Design review of a minibinder against CsgC

The target is the curli assembly protein CsgC from Alcaligenaceae, or possibly one domain of it.

Target sequence: MITADSDIQAWLEAASRAQPSLIVPYVRSGHQATLRYRVEASKEGRSGKSVLKQGGSVTIYPGQAVNLGTMSLTREAGDVCSVVLSLYEKEKIVGNYRFDCPQISRGD

Starting sequence of the 74-residue binder: GPAHAEEHRVERWEHPANSEVEIEVEFADGSRVRVRLKLEPPDAPVPIRFRRTPDGVTVPIESDGPPPTVRVER

Structure prediction before any mutation:
Amino acid sequence: MITADSDIQAWLEAASRAQPSLIVPYVRSGHQATLRYRVEASKEGRSGKSVLKQGGSVTIYPGQAVNLGTMSLTREAGDVCSVVLSLYEKEKIVGNYRFDCPQISRGD
Amino acid sequence: GPAHAEEHRVERWEHPANSEVEIEVEFADGSRVRVRLKLEPPDAPVPIRFRRTPDGVTVPIESDGPPPTVRVER
Repeated sequence: MITADSDIQAWLEAASRAQPSLIVPYVRSGHQATLRYRVEASKEGRSGKSVLKQGGSVTIYPGQAVNLGTMSLTREAGDVCSVVLSLYEKEKIVGNYRFDCPQISRGD
Repeated sequence: GPAHAEEHRVERWEHPANSEVEIEVEFADGSRVRVRLKLEPPDAPVPIRFRRTPDGVTVPIESDGPPPTVRVER
């Protein structure tokens, strides 16, 4: 069982009609932290599966929302799509978050 | 017509410095490709396409800056 540190918050940016396929994870911390992060965006559908894993290090100052990368995956209606964000401080996991991908629609 | 090419597209537009990216694609026929790349500044999109053809899988990568380091596994 992995739980988030109560001092750390993570979310995806709200979907935009201009670019509804974008996945934009953010993190905020109540304390100054140097974190390693891994973002795993995955999609499964008729064409198969795609998994994008992105990672690195970031320094976060209290109250600062930090963009961990902007991604998009080719998707169709009916595809299953999710994002998992894992955060580490000095090799200790301090957060593990699962999101649904922003919904997509045609005709925008 | 030509054979049905399957394409999975991943685009990145912004990233923290020194990001590392791993992408794994499984096509409908069960074949898999894994690509690792290290992204360096500047902060620019790096579109990556995985394309299945009768001869194999191609991974065209476009970059405006220094080319990323890419490792492909099958």

Every structure described here, and every gain, loss or lack of change in binding, is a computational estimate and not a measurement.

The first mutant combines Pro41Ala, in a binder loop, with Pro47Thr, in the binder's fourth strand. The starting design has no reliably modeled position on the target, so neither proline has contacts to describe. For this variant, the predicted affinity improves greatly, and it becomes the best design so far. Neither new residue touches the target consistently, so the effect is probably indirect. Proline lacks a backbone NH and suits strands poorly, so its removal may help the binder fold.

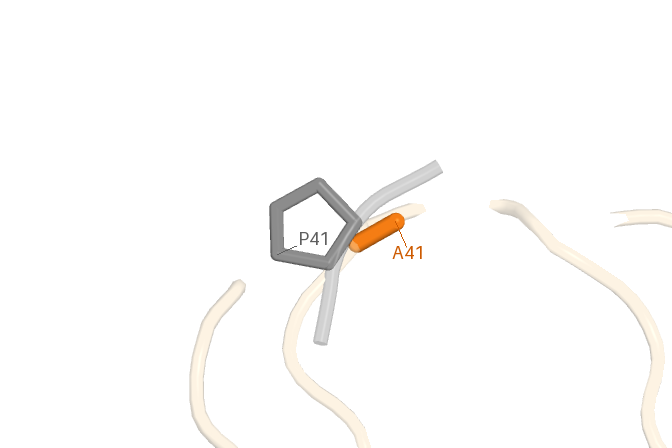
Pro41Ala, with no target residue near enough to draw; close-ups show the old side chain in gray, the new one in orange and target residues in blue. In every panel, a dashed line is a polar contact in that particular model; the text follows the consensus of the predictions, so the two can differ.

Asn18Gly alters the binder's second strand, where the asparagine grazes the target's Gly55. As modeled, it appears to leave binding unaffected, and it is not kept. The glycine makes no lasting contact, and binder Arg12 stops resting on target Gln54. Both lost contacts seem dispensable.

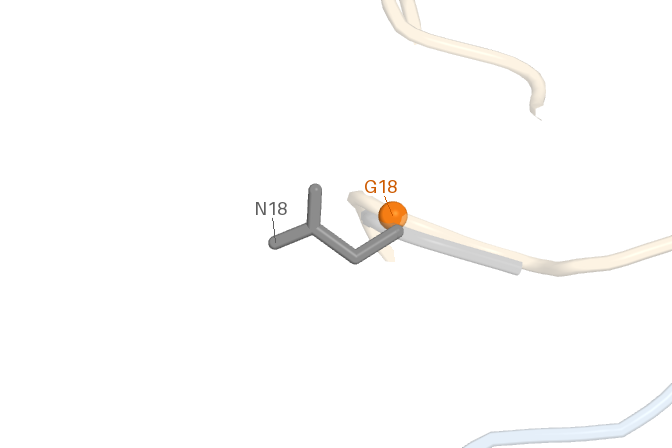
Asn18Gly, with no target residue in range.

Ala41Pro restores the binder's loop proline in place of an alanine that has no regular contact with the target. If it is applied, binding is expected to stay flat, so Ala41 remains. The proline also stays clear of the target. Elsewhere, binder His8 gains a hydrogen bond to target Lys43, while binder Arg12 and Trp13 lose packing. Since this mutant differs from the start only by Pro47Thr, that substitution appears to account for the earlier gain.

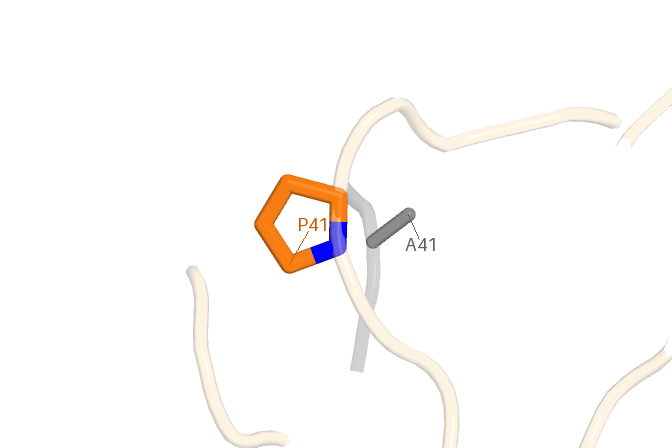
Ala41Pro, with no target residue close enough to show.

Arg9Lys falls in the binder's first strand, where the arginine's backbone hydrogen-bonds to target Thr74. Predicted affinity after the substitution is essentially unchanged, and Arg9 stays. Lysine retains the bonds to Thr74. Binder Glu14 gains a hydrogen bond to target Thr70, while binder Arg12 and Ser19 lose packing. A swap that preserves both charge and backbone bonding plausibly changes little.

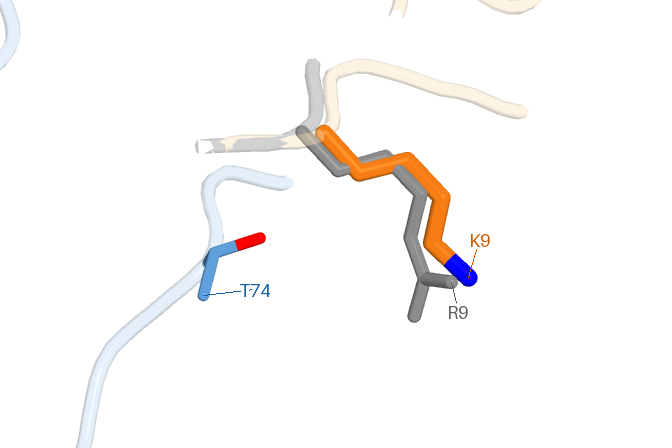
Arg9Lys beside target Thr74.

Glu14Asn replaces a first-strand residue whose backbone pairs with that of target Thr70. For this variant, the computed affinity holds steady, and the substitution is set aside. The asparagine only brushes target Asn67, Gly69 and Thr70, and binder Arg12 leaves target Gln54. The pairing is lost without evident cost, which suggests that this end of the strand contributes little at this stage.

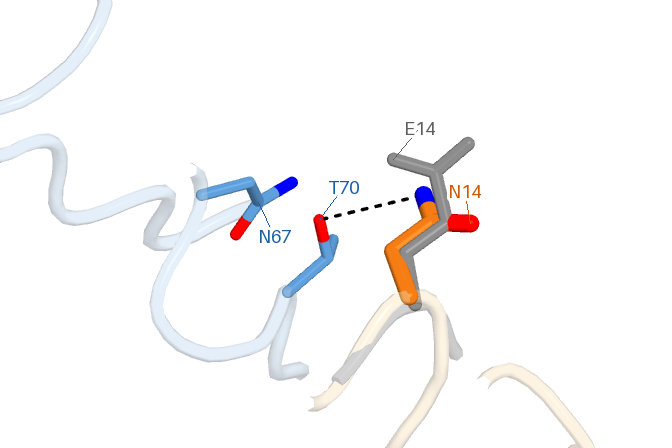
Glu14Asn with target Asn67 and Thr70.

Glu11Phe changes another first-strand residue, one that shares a backbone hydrogen bond with target Ser72. In the model it appears to enhance binding, and this mutant becomes the best design so far. The phenylalanine packs against target Leu52. The Ser72 bond disappears, as do the backbone pairing of binder Arg9 with target Thr74 and the contacts of binder His8 with target Gly48 and Ser50. Covering an exposed leucine with a nonpolar ring probably outweighs these losses, whereas a charged glutamate is poorly suited to that job.

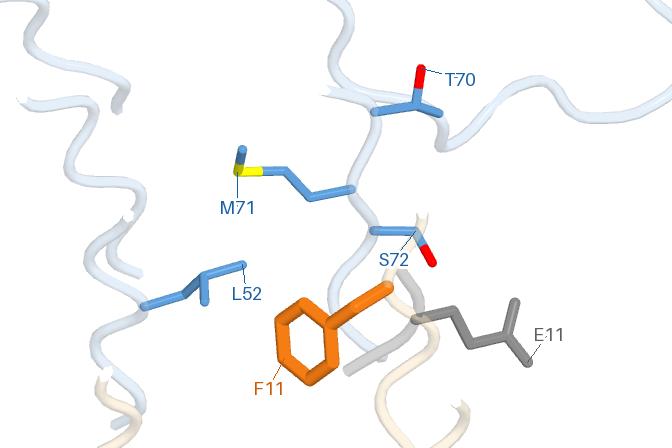
Glu11Phe among target Leu52, Thr70, Met71 and Ser72.

Glu22Gln removes a charge from the binder's second strand, where the backbone pairs with target Lys53. With it applied, binding is predicted to stay level, and Glu22 is retained. Glutamine keeps the pairing, and binder Trp13 picks up packing on target Asn67. Despite the neighboring lysine, the negative charge seems unnecessary.

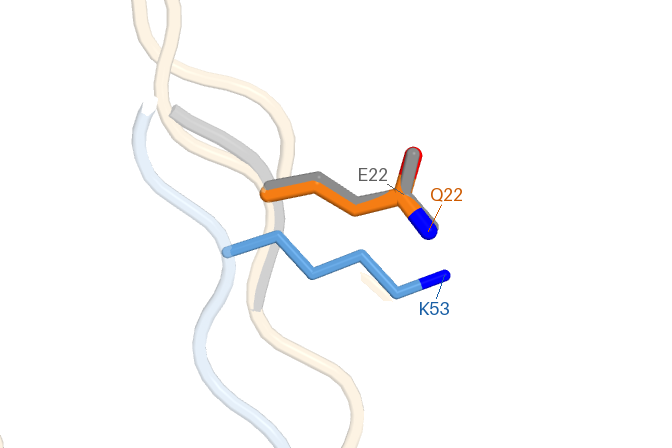
Glu22Gln next to target Lys53.

The next mutant pairs Arg12Pro with Glu22Lys. Binder Arg12, in the first strand, lightly touches target Gly69, Thr70 and Met71, while Glu22 has its backbone bond to Lys53. Predicted affinity after these substitutions is sharply reduced, and neither is kept. The binder shifts on the target and Pro12 has no stable contact, although Lys22 still pairs with Lys53. Proline could disrupt the strand, and lysine could repel Lys53, but this mutant cannot separate the effects.

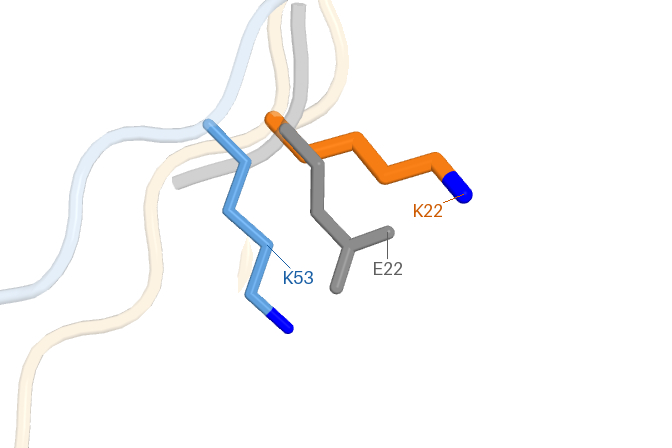
Glu22Lys, one of this mutant's two substitutions, with target Lys53.

Glu22Asp shortens the acidic side chain at the same binder position, opposite target Lys53. For this variant, the modeled affinity stays about where it was, so glutamate remains. The backbone bond survives, and binder Arg12 gains a hydrogen bond to target Tyr37. Glutamate, glutamine and aspartate fare alike, probably because this contact runs through the main chain.

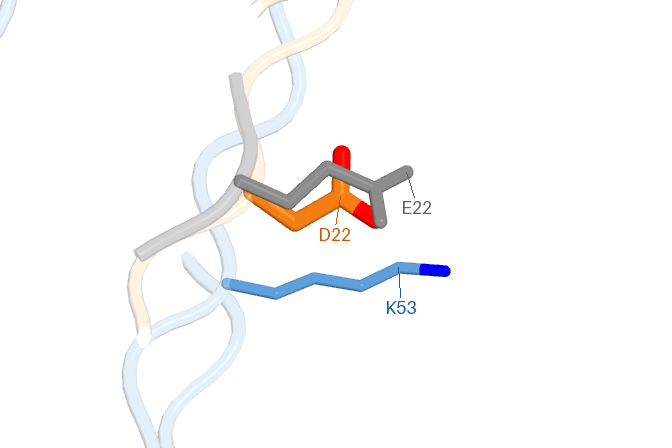
Glu22Asp opposite target Lys53.

Val25Ile enlarges a second-strand binder residue that just reaches target Lys49 and Ser50. The modeled substitution appears to impair binding and is dropped. Isoleucine packs on Ser50, and binder Trp13 gains a hydrogen bond to target Gln54, so the contacts do not explain the decline. The extra bulk may fit poorly within the binder or against the target's strand.

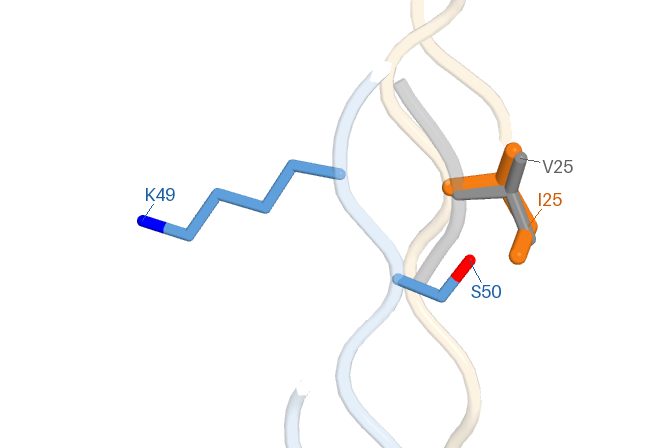
Val25Ile near target Lys49 and Ser50.

Val10Ala trims a first-strand binder residue in slight contact with target Met71 and Ser72. If it is applied, binding is expected to go down, so Val10 stays. The alanine's backbone forms a hydrogen bond to Ser72, which does not account for a loss. Valine favors strands more than alanine does and may hold this segment in better shape.

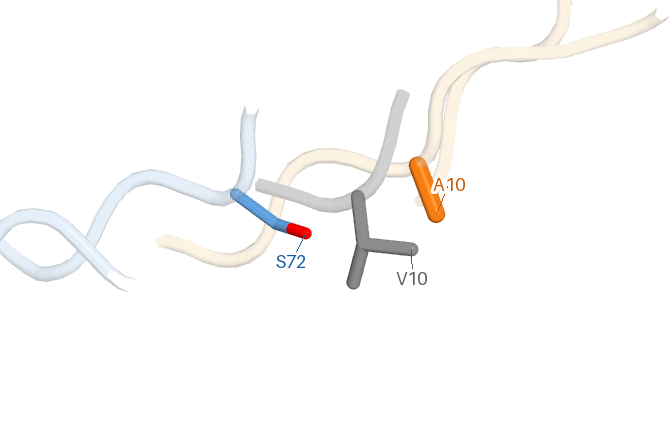
Val10Ala beside target Ser72.

Glu26Leu alters a second-strand binder residue that both pairs with the backbone of target Lys49 and packs against that residue. Computed affinity afterward is about the same, and the leucine is not adopted. The backbone bond persists while the packing goes. As at position 22, the main chain seems to matter more than an acid beside a target lysine.

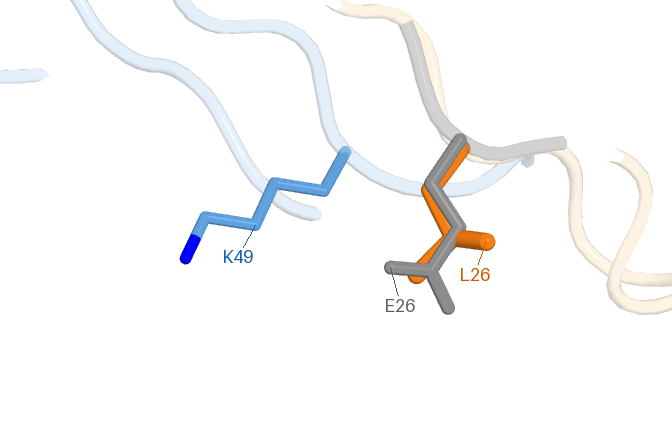
Glu26Leu with target Lys49.

Glu7Thr lies early in the binder's first strand, where the glutamate skims target Thr74. For this variant, the predicted affinity holds steady, and Glu7 is retained. Threonine instead brushes target Ser47, on which binder Arg9 now packs. These peripheral contacts appear to carry little weight.

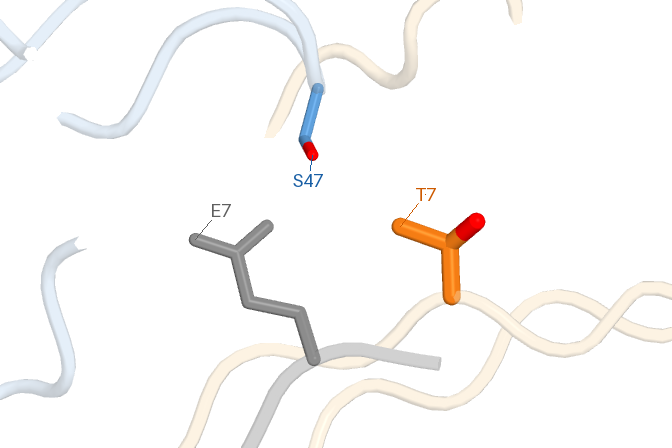
Glu7Thr near target Ser47, with the old binder overlaid on the new pose.

Pro16Gln changes the loop between the binder's first two strands, where the proline has no persistent target contact. As modeled, it has no clear effect on binding and is not carried forward. Glutamine packs on target Tyr37 and hydrogen-bonds to it and to the backbone of target Leu68. Binder Trp13 and His15 also gain contacts, with target Asn67 and Val66 respectively. The cost of shedding water from polar groups, or of a more flexible loop, may cancel these gains.

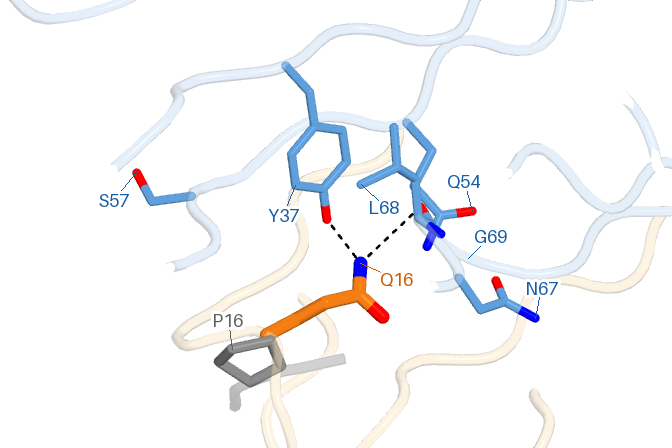
Pro16Gln with target Tyr37, Gln54, Ser57, Asn67, Leu68 and Gly69.

Phe27Gln replaces an aromatic residue in the binder's second strand that only grazes target Ser47 and Gly48. With it applied, binding is predicted to fall steeply, and Phe27 stays. Glutamine grazes the same residues, so target contacts offer no explanation. The ring may support the binder's own hydrophobic core, which a polar amide would do poorly.

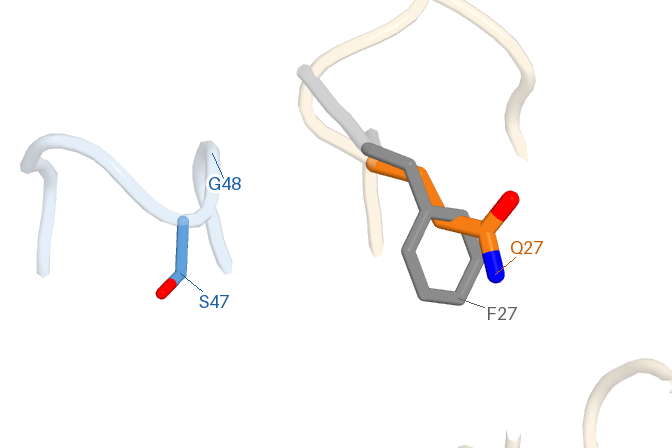
Phe27Gln near target Ser47 and Gly48.

Glu24Asp shortens a second-strand binder residue whose backbone pairs with target Val51. Modeled affinity after the change is much as before, and Glu24 remains. The pairing holds, and binder Glu22 forms a salt bridge with target Lys53. That bridge brings no evident benefit, consistent with the earlier tolerance of glutamine at position 22.

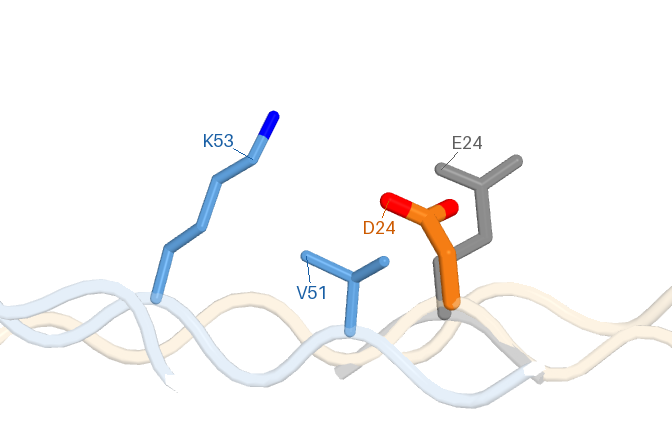
Glu24Asp with target Val51 and Lys53.

Trp13Ile changes a first-strand binder residue that rests on target Met71. For this variant, the predicted affinity improves, making it the best design so far. Isoleucine packs against both Met71 and Leu52, and binder Glu14 gains packing on target Thr70. The smaller, branched side chain favors strands and probably fits this nonpolar patch more closely, alongside binder Phe11.

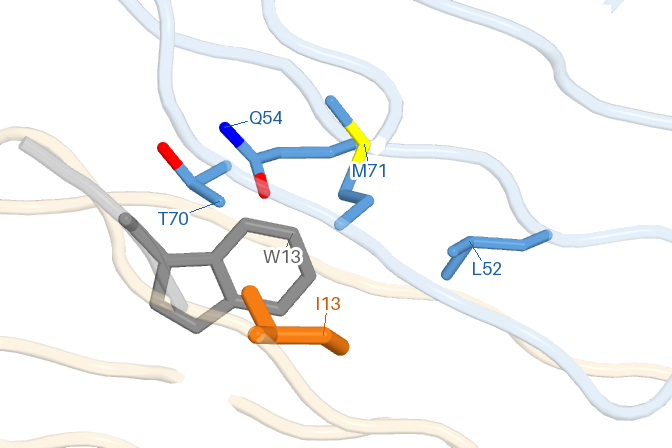
Trp13Ile among target Leu52, Gln54, Thr70 and Met71, with the old binder overlaid on the new pose.

Glu24Arg reverses the charge of the binder residue paired with target Val51. In the model it appears to leave binding unaffected, and it is not kept. Arginine maintains the backbone bond but brings a positive charge near target Lys53. Any repulsion seems small, perhaps because both flexible side chains can reach water.

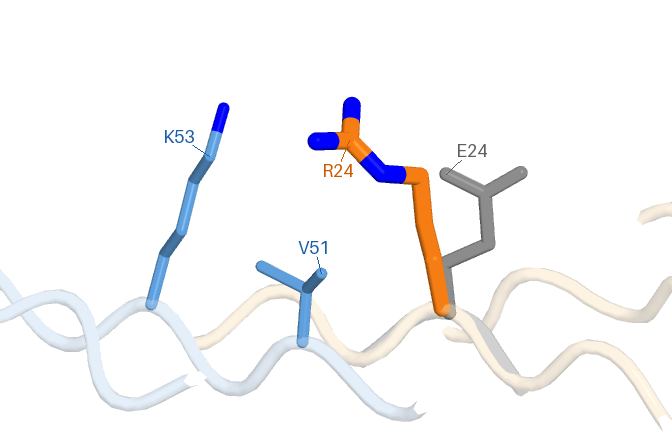
Glu24Arg with target Val51 and Lys53.

The best design overall carries Glu11Phe, Trp13Ile, Pro41Ala and Pro47Thr. It is predicted to bind far better than the start, with a confidently modeled interface.

Final sequence: GPAHAEEHRVFRIEHPANSEVEIEVEFADGSRVRVRLKLEAPDAPVTIRFRRTPDGVTVPIESDGPPPTVRVER

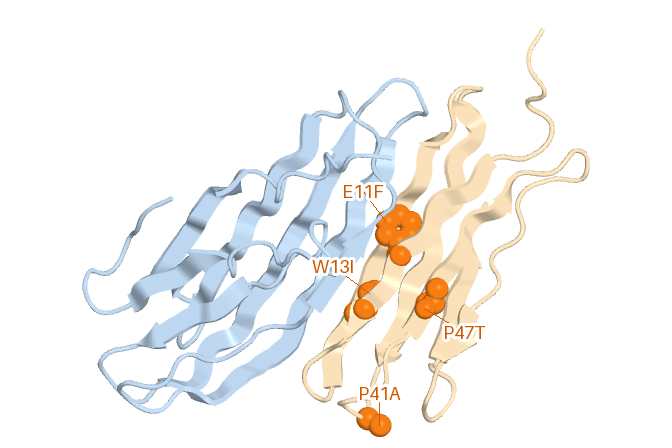
The final complex, with the target in pale blue, the binder in pale orange and side chains that differ from the start as orange spheres.

The predictions favor a binder that pairs its strands with two stretches of the target's backbone. In the final model, binder Val10, Arg12 and Glu14 pair with target Thr74, Ser72 and Thr70. Binder Glu20, Glu22, Glu24, Glu26 and Ala28 pair with target Gly55, Lys53, Val51, Lys49 and Ser47. Positions 22, 24 and 26 tolerate the single substitutions tried, and matching the target's lysines with acids shows no clear advantage.

Between those stretches, the models favor nonpolar side chains of suitable shape. Target Leu52 is central, contacted by binder Phe11, Ile13 and Ile23. Phe11 also reaches target Ser50 and Leu73, and Ile13 reaches Met71. An aromatic ring is preferred to an acid at position 11, and isoleucine to tryptophan at 13. Around this patch, binder Arg9 hydrogen-bonds to target Ser47, Lys49 and Ser50, Pro16 packs on Tyr37 and Leu68, Ser19 bonds to Tyr37, and Val21 rests on Gln54, though none of these contacts is shown to be essential.

The predictions also favor keeping binder Val10, Val25, Phe27 and Thr47, possibly because they support the fold. They argue against alanine at 10, isoleucine at 25, glutamine at 27, proline at 47, and the combination of Pro12 with Lys22. Added polar contacts at the rim bring no clear predicted gain, so the most promising design preserves its strands and fits closely over the target's Leu52 and Met71.